Side-chain changes in a minibinder modelled against a STAS/SEC14 domain-containing protein

The target, a STAS/SEC14 domain-containing protein from Chloroflexota (possibly one domain of it), had the sequence: MSNIEYIQHPNGIHEFIWQEPVVGTIKEWLEKLEEIYEAAAPNSLLMFLIDALVTISPEATYQHIQQFRAKQSKRLFTRTAVLYNTAMPPQDIRRVENLFNRETDVYRVFNPNKRNEAIKWLLA

The starting design, a 65-residue minibinder, had the sequence: MSERKKEILEDYREFKKKIEKYAEEAKKSPKGLKELGQYVELYKLFLKEKGDELKEALKEEAAEQ

Structure prediction before any mutation:
Amino acid sequence: MSNIEYIQHPNGIHEFIWQEPVVGTIKEWLEKLEEIYEAAAPNSLLMFLIDALVTISPEATYQHIQQFRAKQSKRLFTRTAVLYNTAMPPQDIRRVENLFNRETDVYRVFNPNKRNEAIKWLLA
Amino acid sequence: MSERKKEILEDYREFKKKIEKYAEEAKKSPKGLKELGQYVELYKLFLKEKGDELKEALKEEAAEQ
Repeated sequence: MSNIEYIQHPNGIHEFIWQEPVVGTIKEWLEKLEEIYEAAAPNSLLMFLIDALVTISPEATYQHIQQFRAKQSKRLFTRTAVLYNTAMPPQDIRRVENLFNRETDVYRVFNPNKRNEAIKWLLA
Repeated sequence: MSERKKEILEDYREFKKKIEKYAEEAKKSPKGLKELGQYVELYKLFLKEKGDELKEALKEEAAEQ
């Protein structure tokens, strides 16, 4: 029914499950993110877990994230753990992380079988 | 020229080779086209970021003169 599933965990983690390989998935994700950002106190830390069950165009994803970031004026800190199964070499996975990393936004990619490690990293 | 500029250009060439490799492999099957096509998109994004780095390095070089 929806392109994403959203779960707000008691430990403060906002989990997103990307269910459909369409641009609408990115748009729904960012619409929910906008709600979360608006509700958050300035200078607070937001923790996100993304279960990328499906892959979506990296170019479209990057473009939409850049547009979303350009609209934000509230200072927030974010950690985003992405559960993503990829055959890319580790150094190229680091390059993917660097595409999205900013001074206040840290992204890290984890293999899906390392979910517990990702949660530990988000809460550290 | 600086070590930074040389490293940027080496990465640029590497990413071009990866794009060519994955684009060729993707043509061999419908499944390969879908999965490897997204890798091509990622390496194109890496190229864009390296291009921006090079522009920044050249701008710094010009400012020193």

The site combined two helical stretches of the target, Pro58 to Gln66 and Asp92 to Phe100, with neighboring loops. From the binder's second helix, Leu42, Leu45 and Phe46 covered a nonpolar patch that included target Pro58, Met88, Val96 and Leu99, while Gln38, Tyr39, Glu41 and Tyr43 made hydrogen bonds around it. The first helix lay against target Asp92 and Arg95. All structures and outcomes described here were computed, and none was measured. Each trial mutated the best design so far, called the template, and was compared with it.

In trial 1, L42Y with F46L lowered predicted affinity. Binder Leu42 had rested against target Pro58, Met88 and Val96, and Phe46 against Met88, Arg95, Val96 and Leu99. The variant could not be placed reliably. A larger, more polar residue at 42 and a smaller one at 46 may have spoiled the fit, but their effects could not be separated.

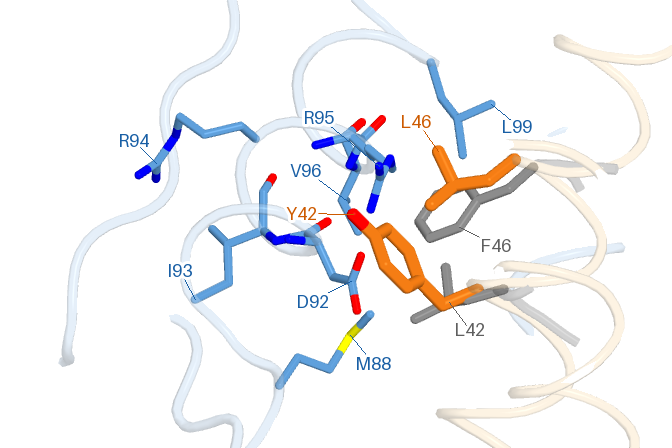
L42Y and F46L laid onto the template's pose near target Met88, Arg95, Val96 and Leu99, with old side chains gray, new ones orange and target residues blue. Each close-up shows one of several predicted models, with close polar atoms joined by dashes; some don't hold up in repeat predictions, and the text doesn't count them.

Trial 2 combined E41R and E49D and was computed to be unfavorable. Binder Glu41 had hydrogen-bonded to target Ser57 and the backbone of Glu59, whereas Glu49 only grazed Leu99. Arginine would remove the like-charge pairing with Glu59 but cannot accept those hydrogen bonds, a possible cost that no dependable structure was available to confirm.

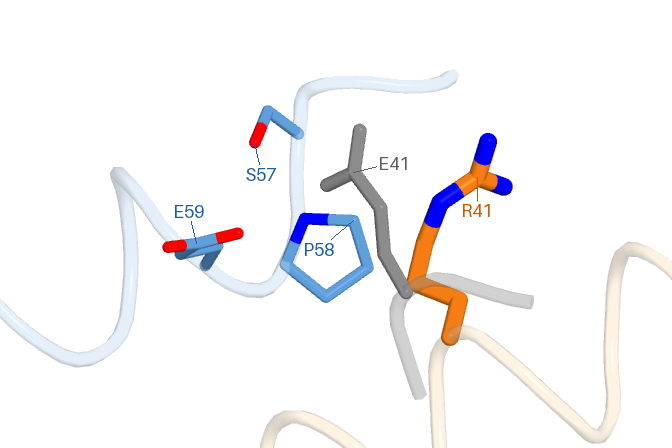
E41R beside target Ser57, Pro58 and Glu59.

Y39W and L45I, in trial 3, were predicted to destabilize the complex. Binder Tyr39 had hydrogen-bonded to target Thr86 and the Ala87 backbone, and Leu45 had touched Pro58, Glu59, Tyr62 and Leu99. Tryptophan is bulkier and lacks the hydroxyl, but the variant's placement was uncertain and either mutation could have been responsible.

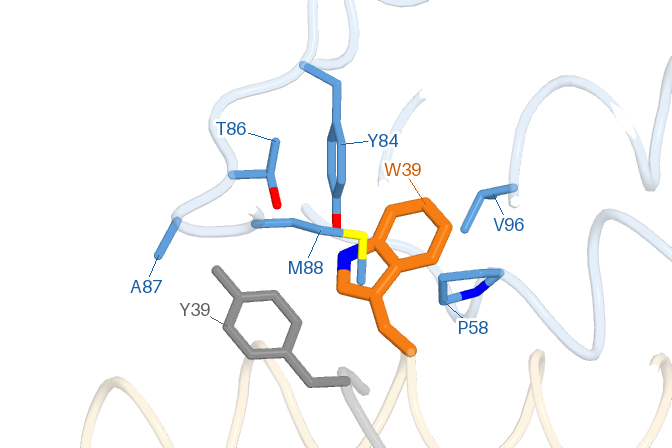
Y39W near target Thr86, Ala87 and Met88.

Trial 4 made L45I alone, and predicted affinity decreased, again without a well-defined binding mode. Isoleucine matches leucine in size but branches closer to the backbone. In this template, that shape apparently suited the surface between target Pro58 and Leu99 less well.

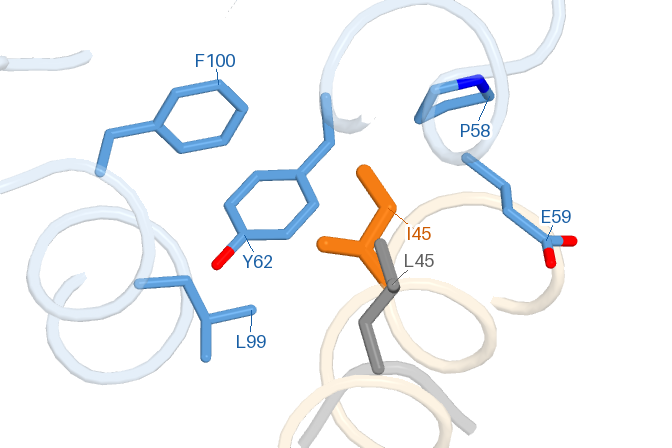
L45I among target Pro58, Glu59, Tyr62, Leu99 and Phe100.

With Q38V and L45Y in trial 5, predicted affinity fell. Binder Gln38 had hydrogen-bonded to target Thr55 and leaned on Pro58. Valine cannot make that bond, and tyrosine at 45 may have been too large, although the model was too uncertain to show either effect.

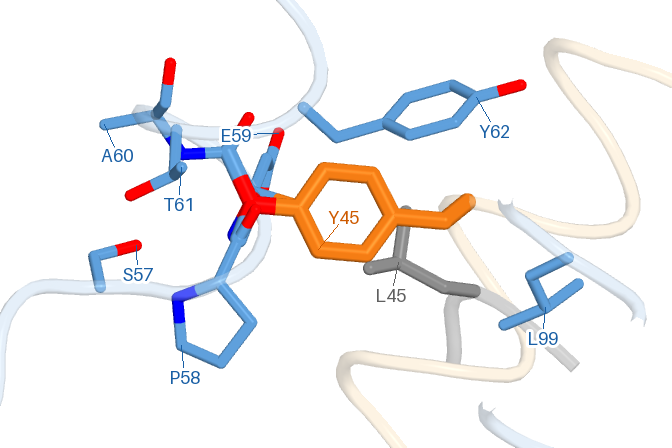
L45Y near target Pro58, Glu59, Tyr62 and Leu99.

The single mutation of trial 6, Q38L, was computed to be unfavorable. Leucine removed the amide that had bonded to target Thr55, and no trustworthy arrangement emerged to show any compensating contact. The starting design remained the template.

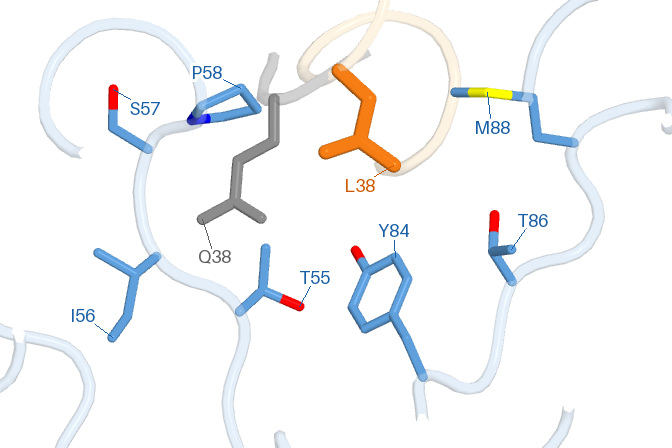
Q38L near target Thr55, Pro58 and Met88.

Predicted affinity decreased in trial 7, which paired Y43F with E49R. Binder Tyr43 had lain against target Met88 and hydrogen-bonded to Asp92, which phenylalanine cannot do. The charge reversal at 49, on the fringe by Leu99, may also have mattered. The variant's position on the target was unresolved.

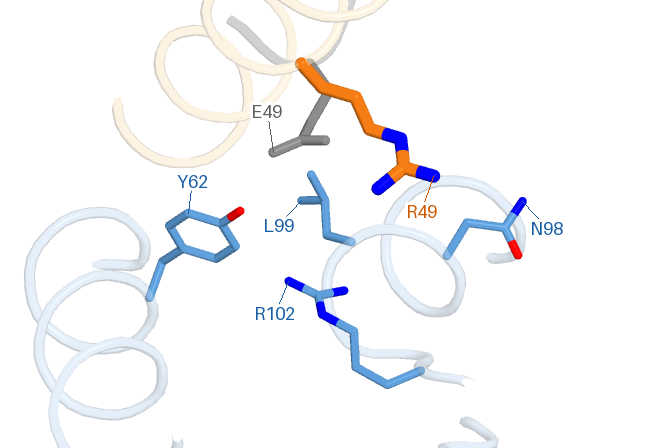
E49R laid onto the template's pose near target Tyr62, Leu99 and Arg102.

Trial 8 combined E35L with Q38L, and predicted affinity rose. Binder Glu35 had made no steady contact, but Leu35 reached target Ala87, while Leu38 exchanged the Thr55 hydrogen bond for nonpolar contact with Pro58 and Met88. The binder shifted: its Tyr39 lost the bonds to target Thr86 and Ala87 and its Phe15 left Arg95, while its Glu10, Asp11 and Glu14 engaged that arginine. Since Q38L alone had been unfavorable, E35L made the difference in this pairing, perhaps by extending the nonpolar face toward the loop. The double mutant became the template.

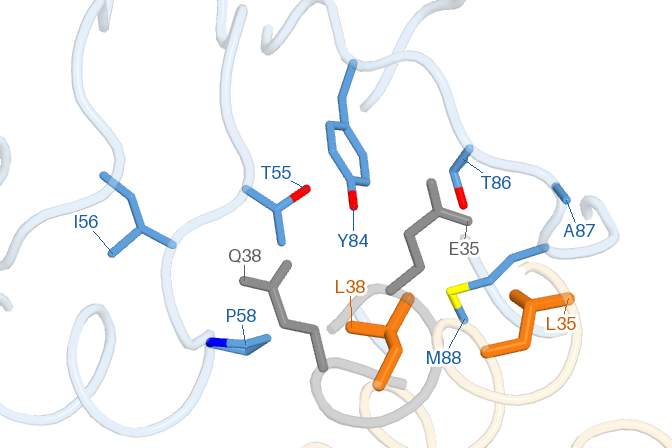
E35L and Q38L near target Thr55, Pro58, Ala87 and Met88.

In trial 9, D11E was predicted to destabilize the complex severely. Binder Asp11 had lain against target Arg95 and formed a salt bridge with it. Glutamate kept the charge and added only a methylene, yet the complex could no longer be modelled with assurance, suggesting that the reach of this acid mattered.

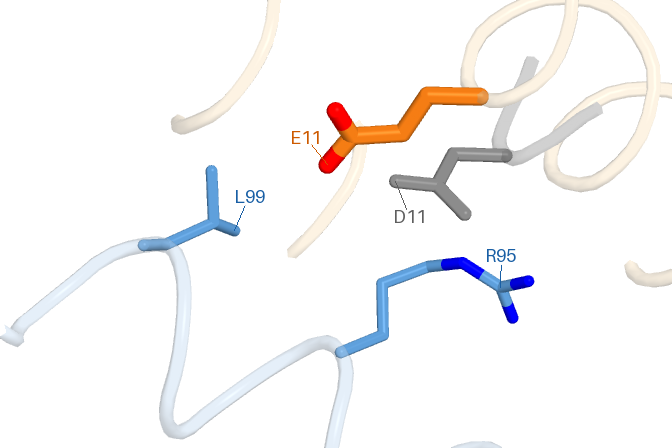
D11E near target Arg95 and Leu99.

Y39F together with E49R made predicted affinity fall sharply in trial 10. In the shifted template, binder Tyr39 hydrogen-bonded to target Asp92, and Glu49 to Tyr62. The mutations removed the hydroxyl and the carboxylate involved, and no clear binding mode remained. Either loss could have accounted for the result.

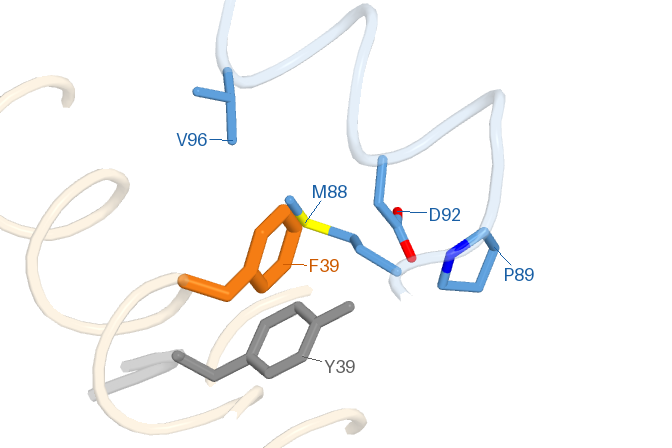
Y39F near target Met88, Asp92 and Val96.

Trial 11 returned to L45I, and predicted affinity increased greatly. Binder Leu45 had by then been touching target Tyr62, Leu99 and Phe100. Ile45 kept these and added Pro58 and Glu59, and binder Glu41 and Lys44 also gained contact with Glu59. The mutation that was unfavorable in trial 4 was thus carried forward here, probably because the shifted helix presented position 45 at an angle better suited to isoleucine.

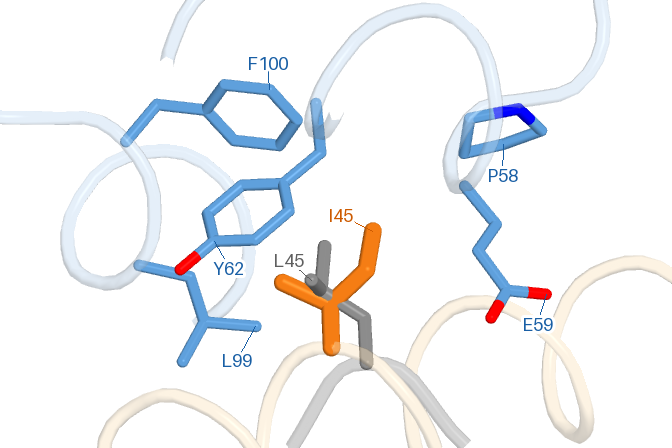
L45I among target Pro58, Glu59, Tyr62, Leu99 and Phe100.

F46L, alone in trial 12, was computed to be favorable and joined the template. Both the old and new side chains touched only target Leu99. Binder Phe15 gained contact with Leu99, while binder Leu38, Leu42 and Lys48 lost contact with Met88, Pro58 and Tyr62, respectively. The smaller residue may have made room for Phe15, but the contacts did not fully explain the gain.

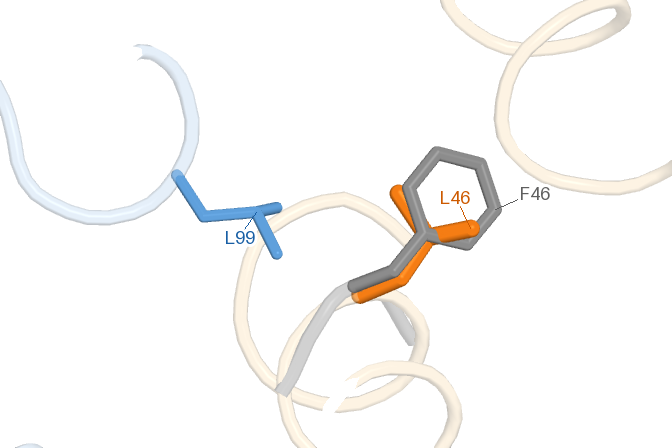
F46L beside target Leu99.

Predicted affinity fell steeply with L33K in trial 13. Binder Leu33 had no steady target contact, so the interface offered no explanation for the variant's uncertain placement. The leucine may have supported the binder's own fold, a role that a charged lysine would fill poorly.

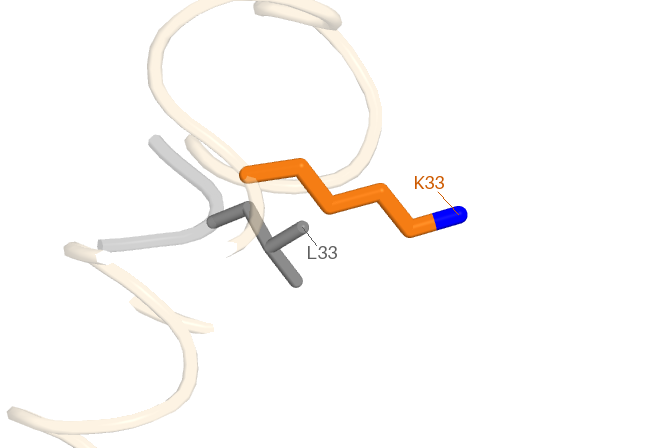
L33K laid onto the template's pose, with no target residue close enough to be drawn.

Trial 14 introduced K50Y and E61Y and left predicted affinity essentially unchanged. Binder Lys50 had only brushed target Asn98 and Leu99, whereas Tyr50 rested on Leu99; binder position 61 made no steady contact in either form. Binder Leu38 and Leu42 regained their lost contacts, and Lys44 formed a salt bridge with target Glu59. These additions brought no net benefit, and the template was retained.

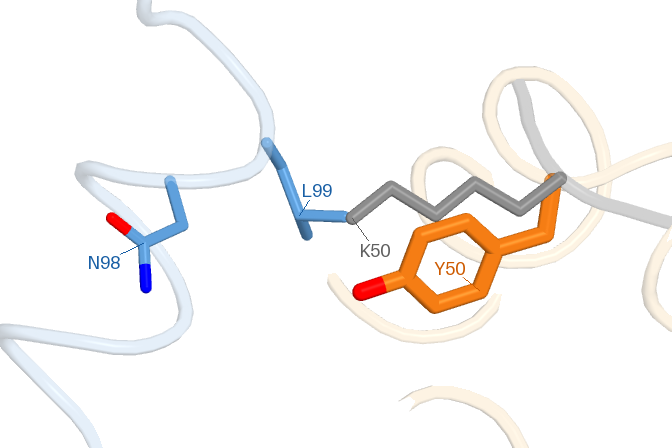
K50Y near target Asn98 and Leu99.

G32A and K48E, in trial 15, were predicted to stabilize the complex, and both were kept. Binder Lys48 had formed a salt bridge with target Glu59. Glu48 instead lay against Tyr62 and hydrogen-bonded to Gln63, while binder Lys44 took over the bridge. Position 32 had no steady contact before or after, but alanine favors helices more than glycine does, so either mutation may have contributed.

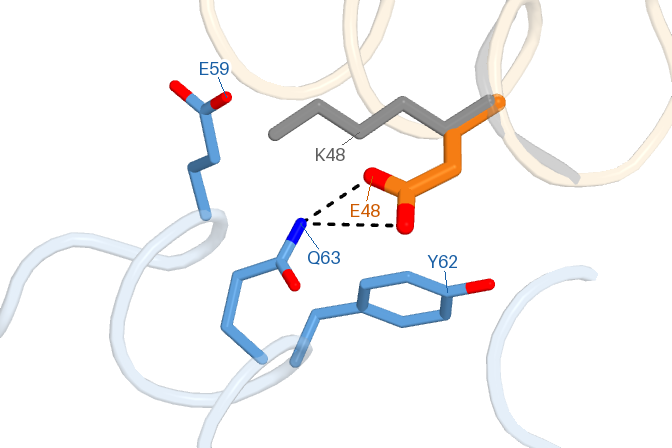
K48E near target Glu59, Tyr62 and Gln63.

Trial 16, L46A with E48D, was computed to be strongly unfavorable. Binder Ala46 still touched target Leu99 and Asp48 still touched Tyr62, but the hydrogen bond to Gln63 disappeared, as did the bond between binder Lys34 and target Thr55. Both side chains had been shortened, and less nonpolar burial at 46, less reach at 48, or both could have caused the loss.

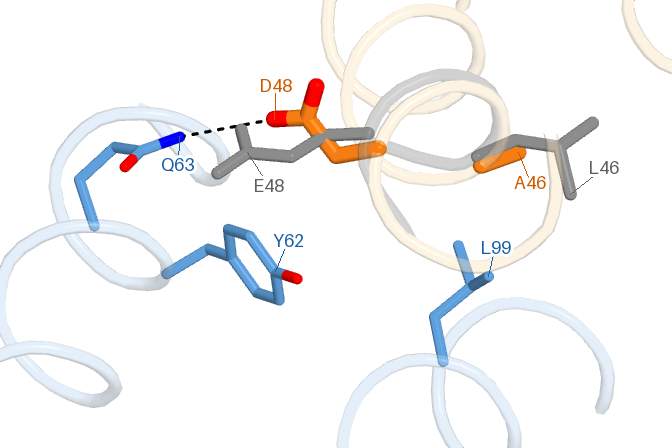
L46A and E48D near target Tyr62, Gln63 and Leu99.

In trial 17, D11Y and F15M caused a large decrease in predicted affinity. Binder Asp11 had formed its salt bridge with target Arg95, and Phe15 had covered Arg95 and Leu99. The variant lacked both the charge and the ring at those positions and could not be positioned reliably. The result agreed with a need for aspartate at 11, although F15M was not tested separately.

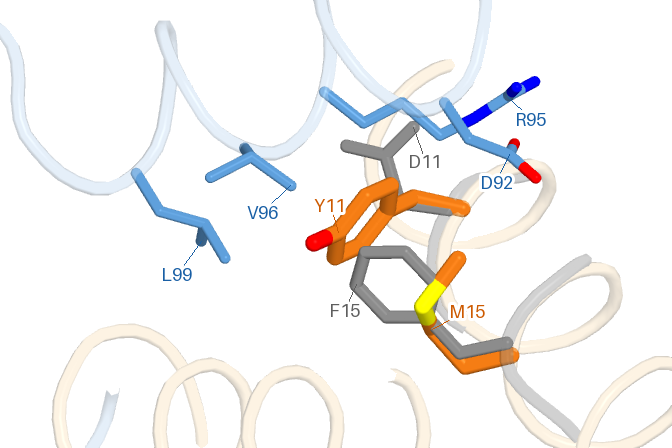
D11Y and F15M laid onto the template's pose near target Asp92, Arg95 and Leu99.

I45Y was predicted to destabilize the complex greatly in trial 18. Binder Ile45 had nestled among target Pro58, Glu59, Tyr62, Leu99 and Phe100. No credible arrangement was obtained with tyrosine, whose ring and hydroxyl were probably too bulky and polar for this hollow.

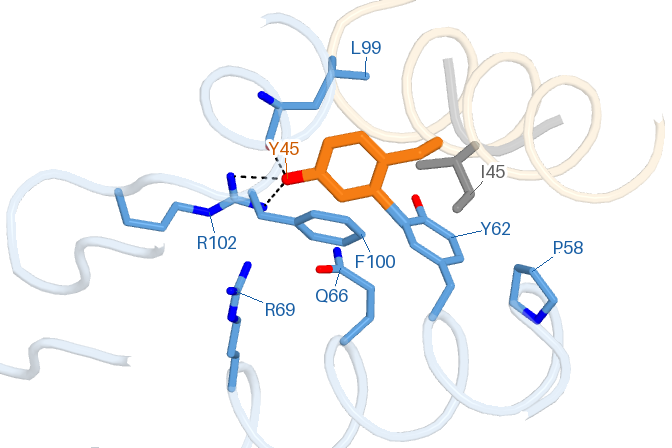
I45Y near target Pro58, Tyr62, Leu99 and Phe100.

With K44R and L46H in trial 19, predicted affinity decreased. Binder Arg44 preserved the salt bridge to target Glu59, but His46 only skimmed Leu99, and binder Glu48 lost its hydrogen bond to Gln63. A polar ring replacing a leucine was a plausible cause, though K44R could not be excluded. Neither mutation was adopted.

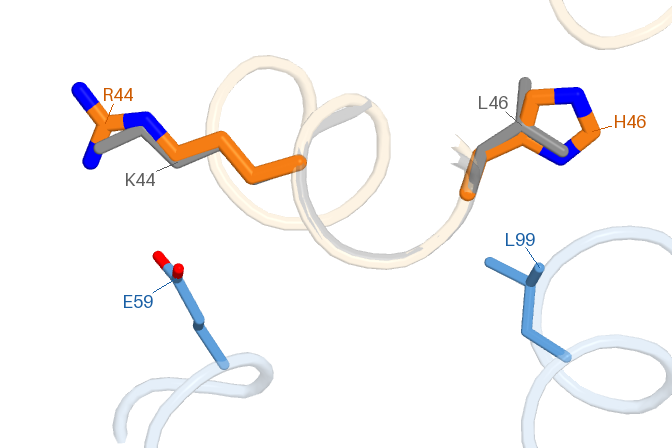
K44R and L46H near target Glu59 and Leu99.

The best design was the template from trial 15, carrying G32A, E35L, Q38L, L45I, F46L and K48E. Its predicted affinity was far higher than that of the starting design, and its interface was modelled with confidence.

Its sequence was: MSERKKEILEDYREFKKKIEKYAEEAKKSPKALKLLGLYVELYKILLEEKGDELKEALKEEAAEQ

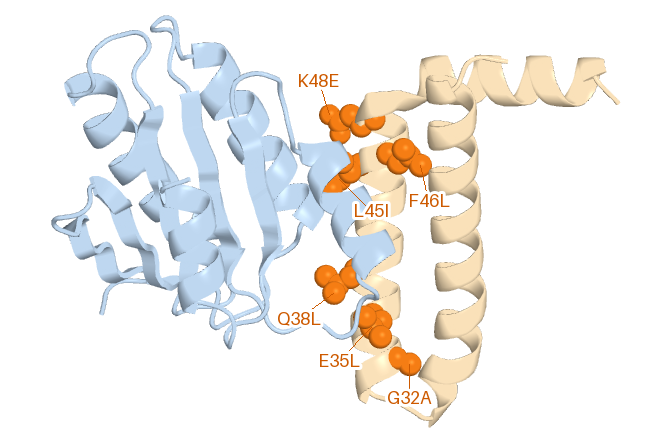
The final complex, with the target pale blue, the binder pale orange and side chains that differ from the start as orange spheres.

For this target, the predictions favored an aliphatic stripe along the binder's second helix: Leu35 on target Ala87, Leu38 on Pro58, Leu42 on Met88 and Val96, Ile45 between Pro58, Tyr62, Leu99 and Phe100, and Leu46 on Leu99. These preferences depended on context, since Leu38 was favorable only alongside Leu35, and Ile45 only after the binder had shifted.

Around the stripe, the favored design placed polar groups at suitable reach. Binder Asp11 and Glu10 paired with target Arg95, with Phe15 alongside, and binder Lys18 and Tyr39 met Asp92. Binder Glu41 bonded to target Ser57, Lys44 to Glu59, Glu48 to Gln63, and Glu49 to Tyr62 and Arg102. Of these positions, only 11 was tested alone.

The predictions argued most directly against lengthening Asp11, putting tyrosine at 45, or replacing Leu33 with lysine, even though that residue lay away from the interface. On the weaker evidence of paired mutations, they also disfavored alanine or histidine at 46, shortening Glu48, removing the Tyr39 hydroxyl, and reversing the charge at 41 or 49.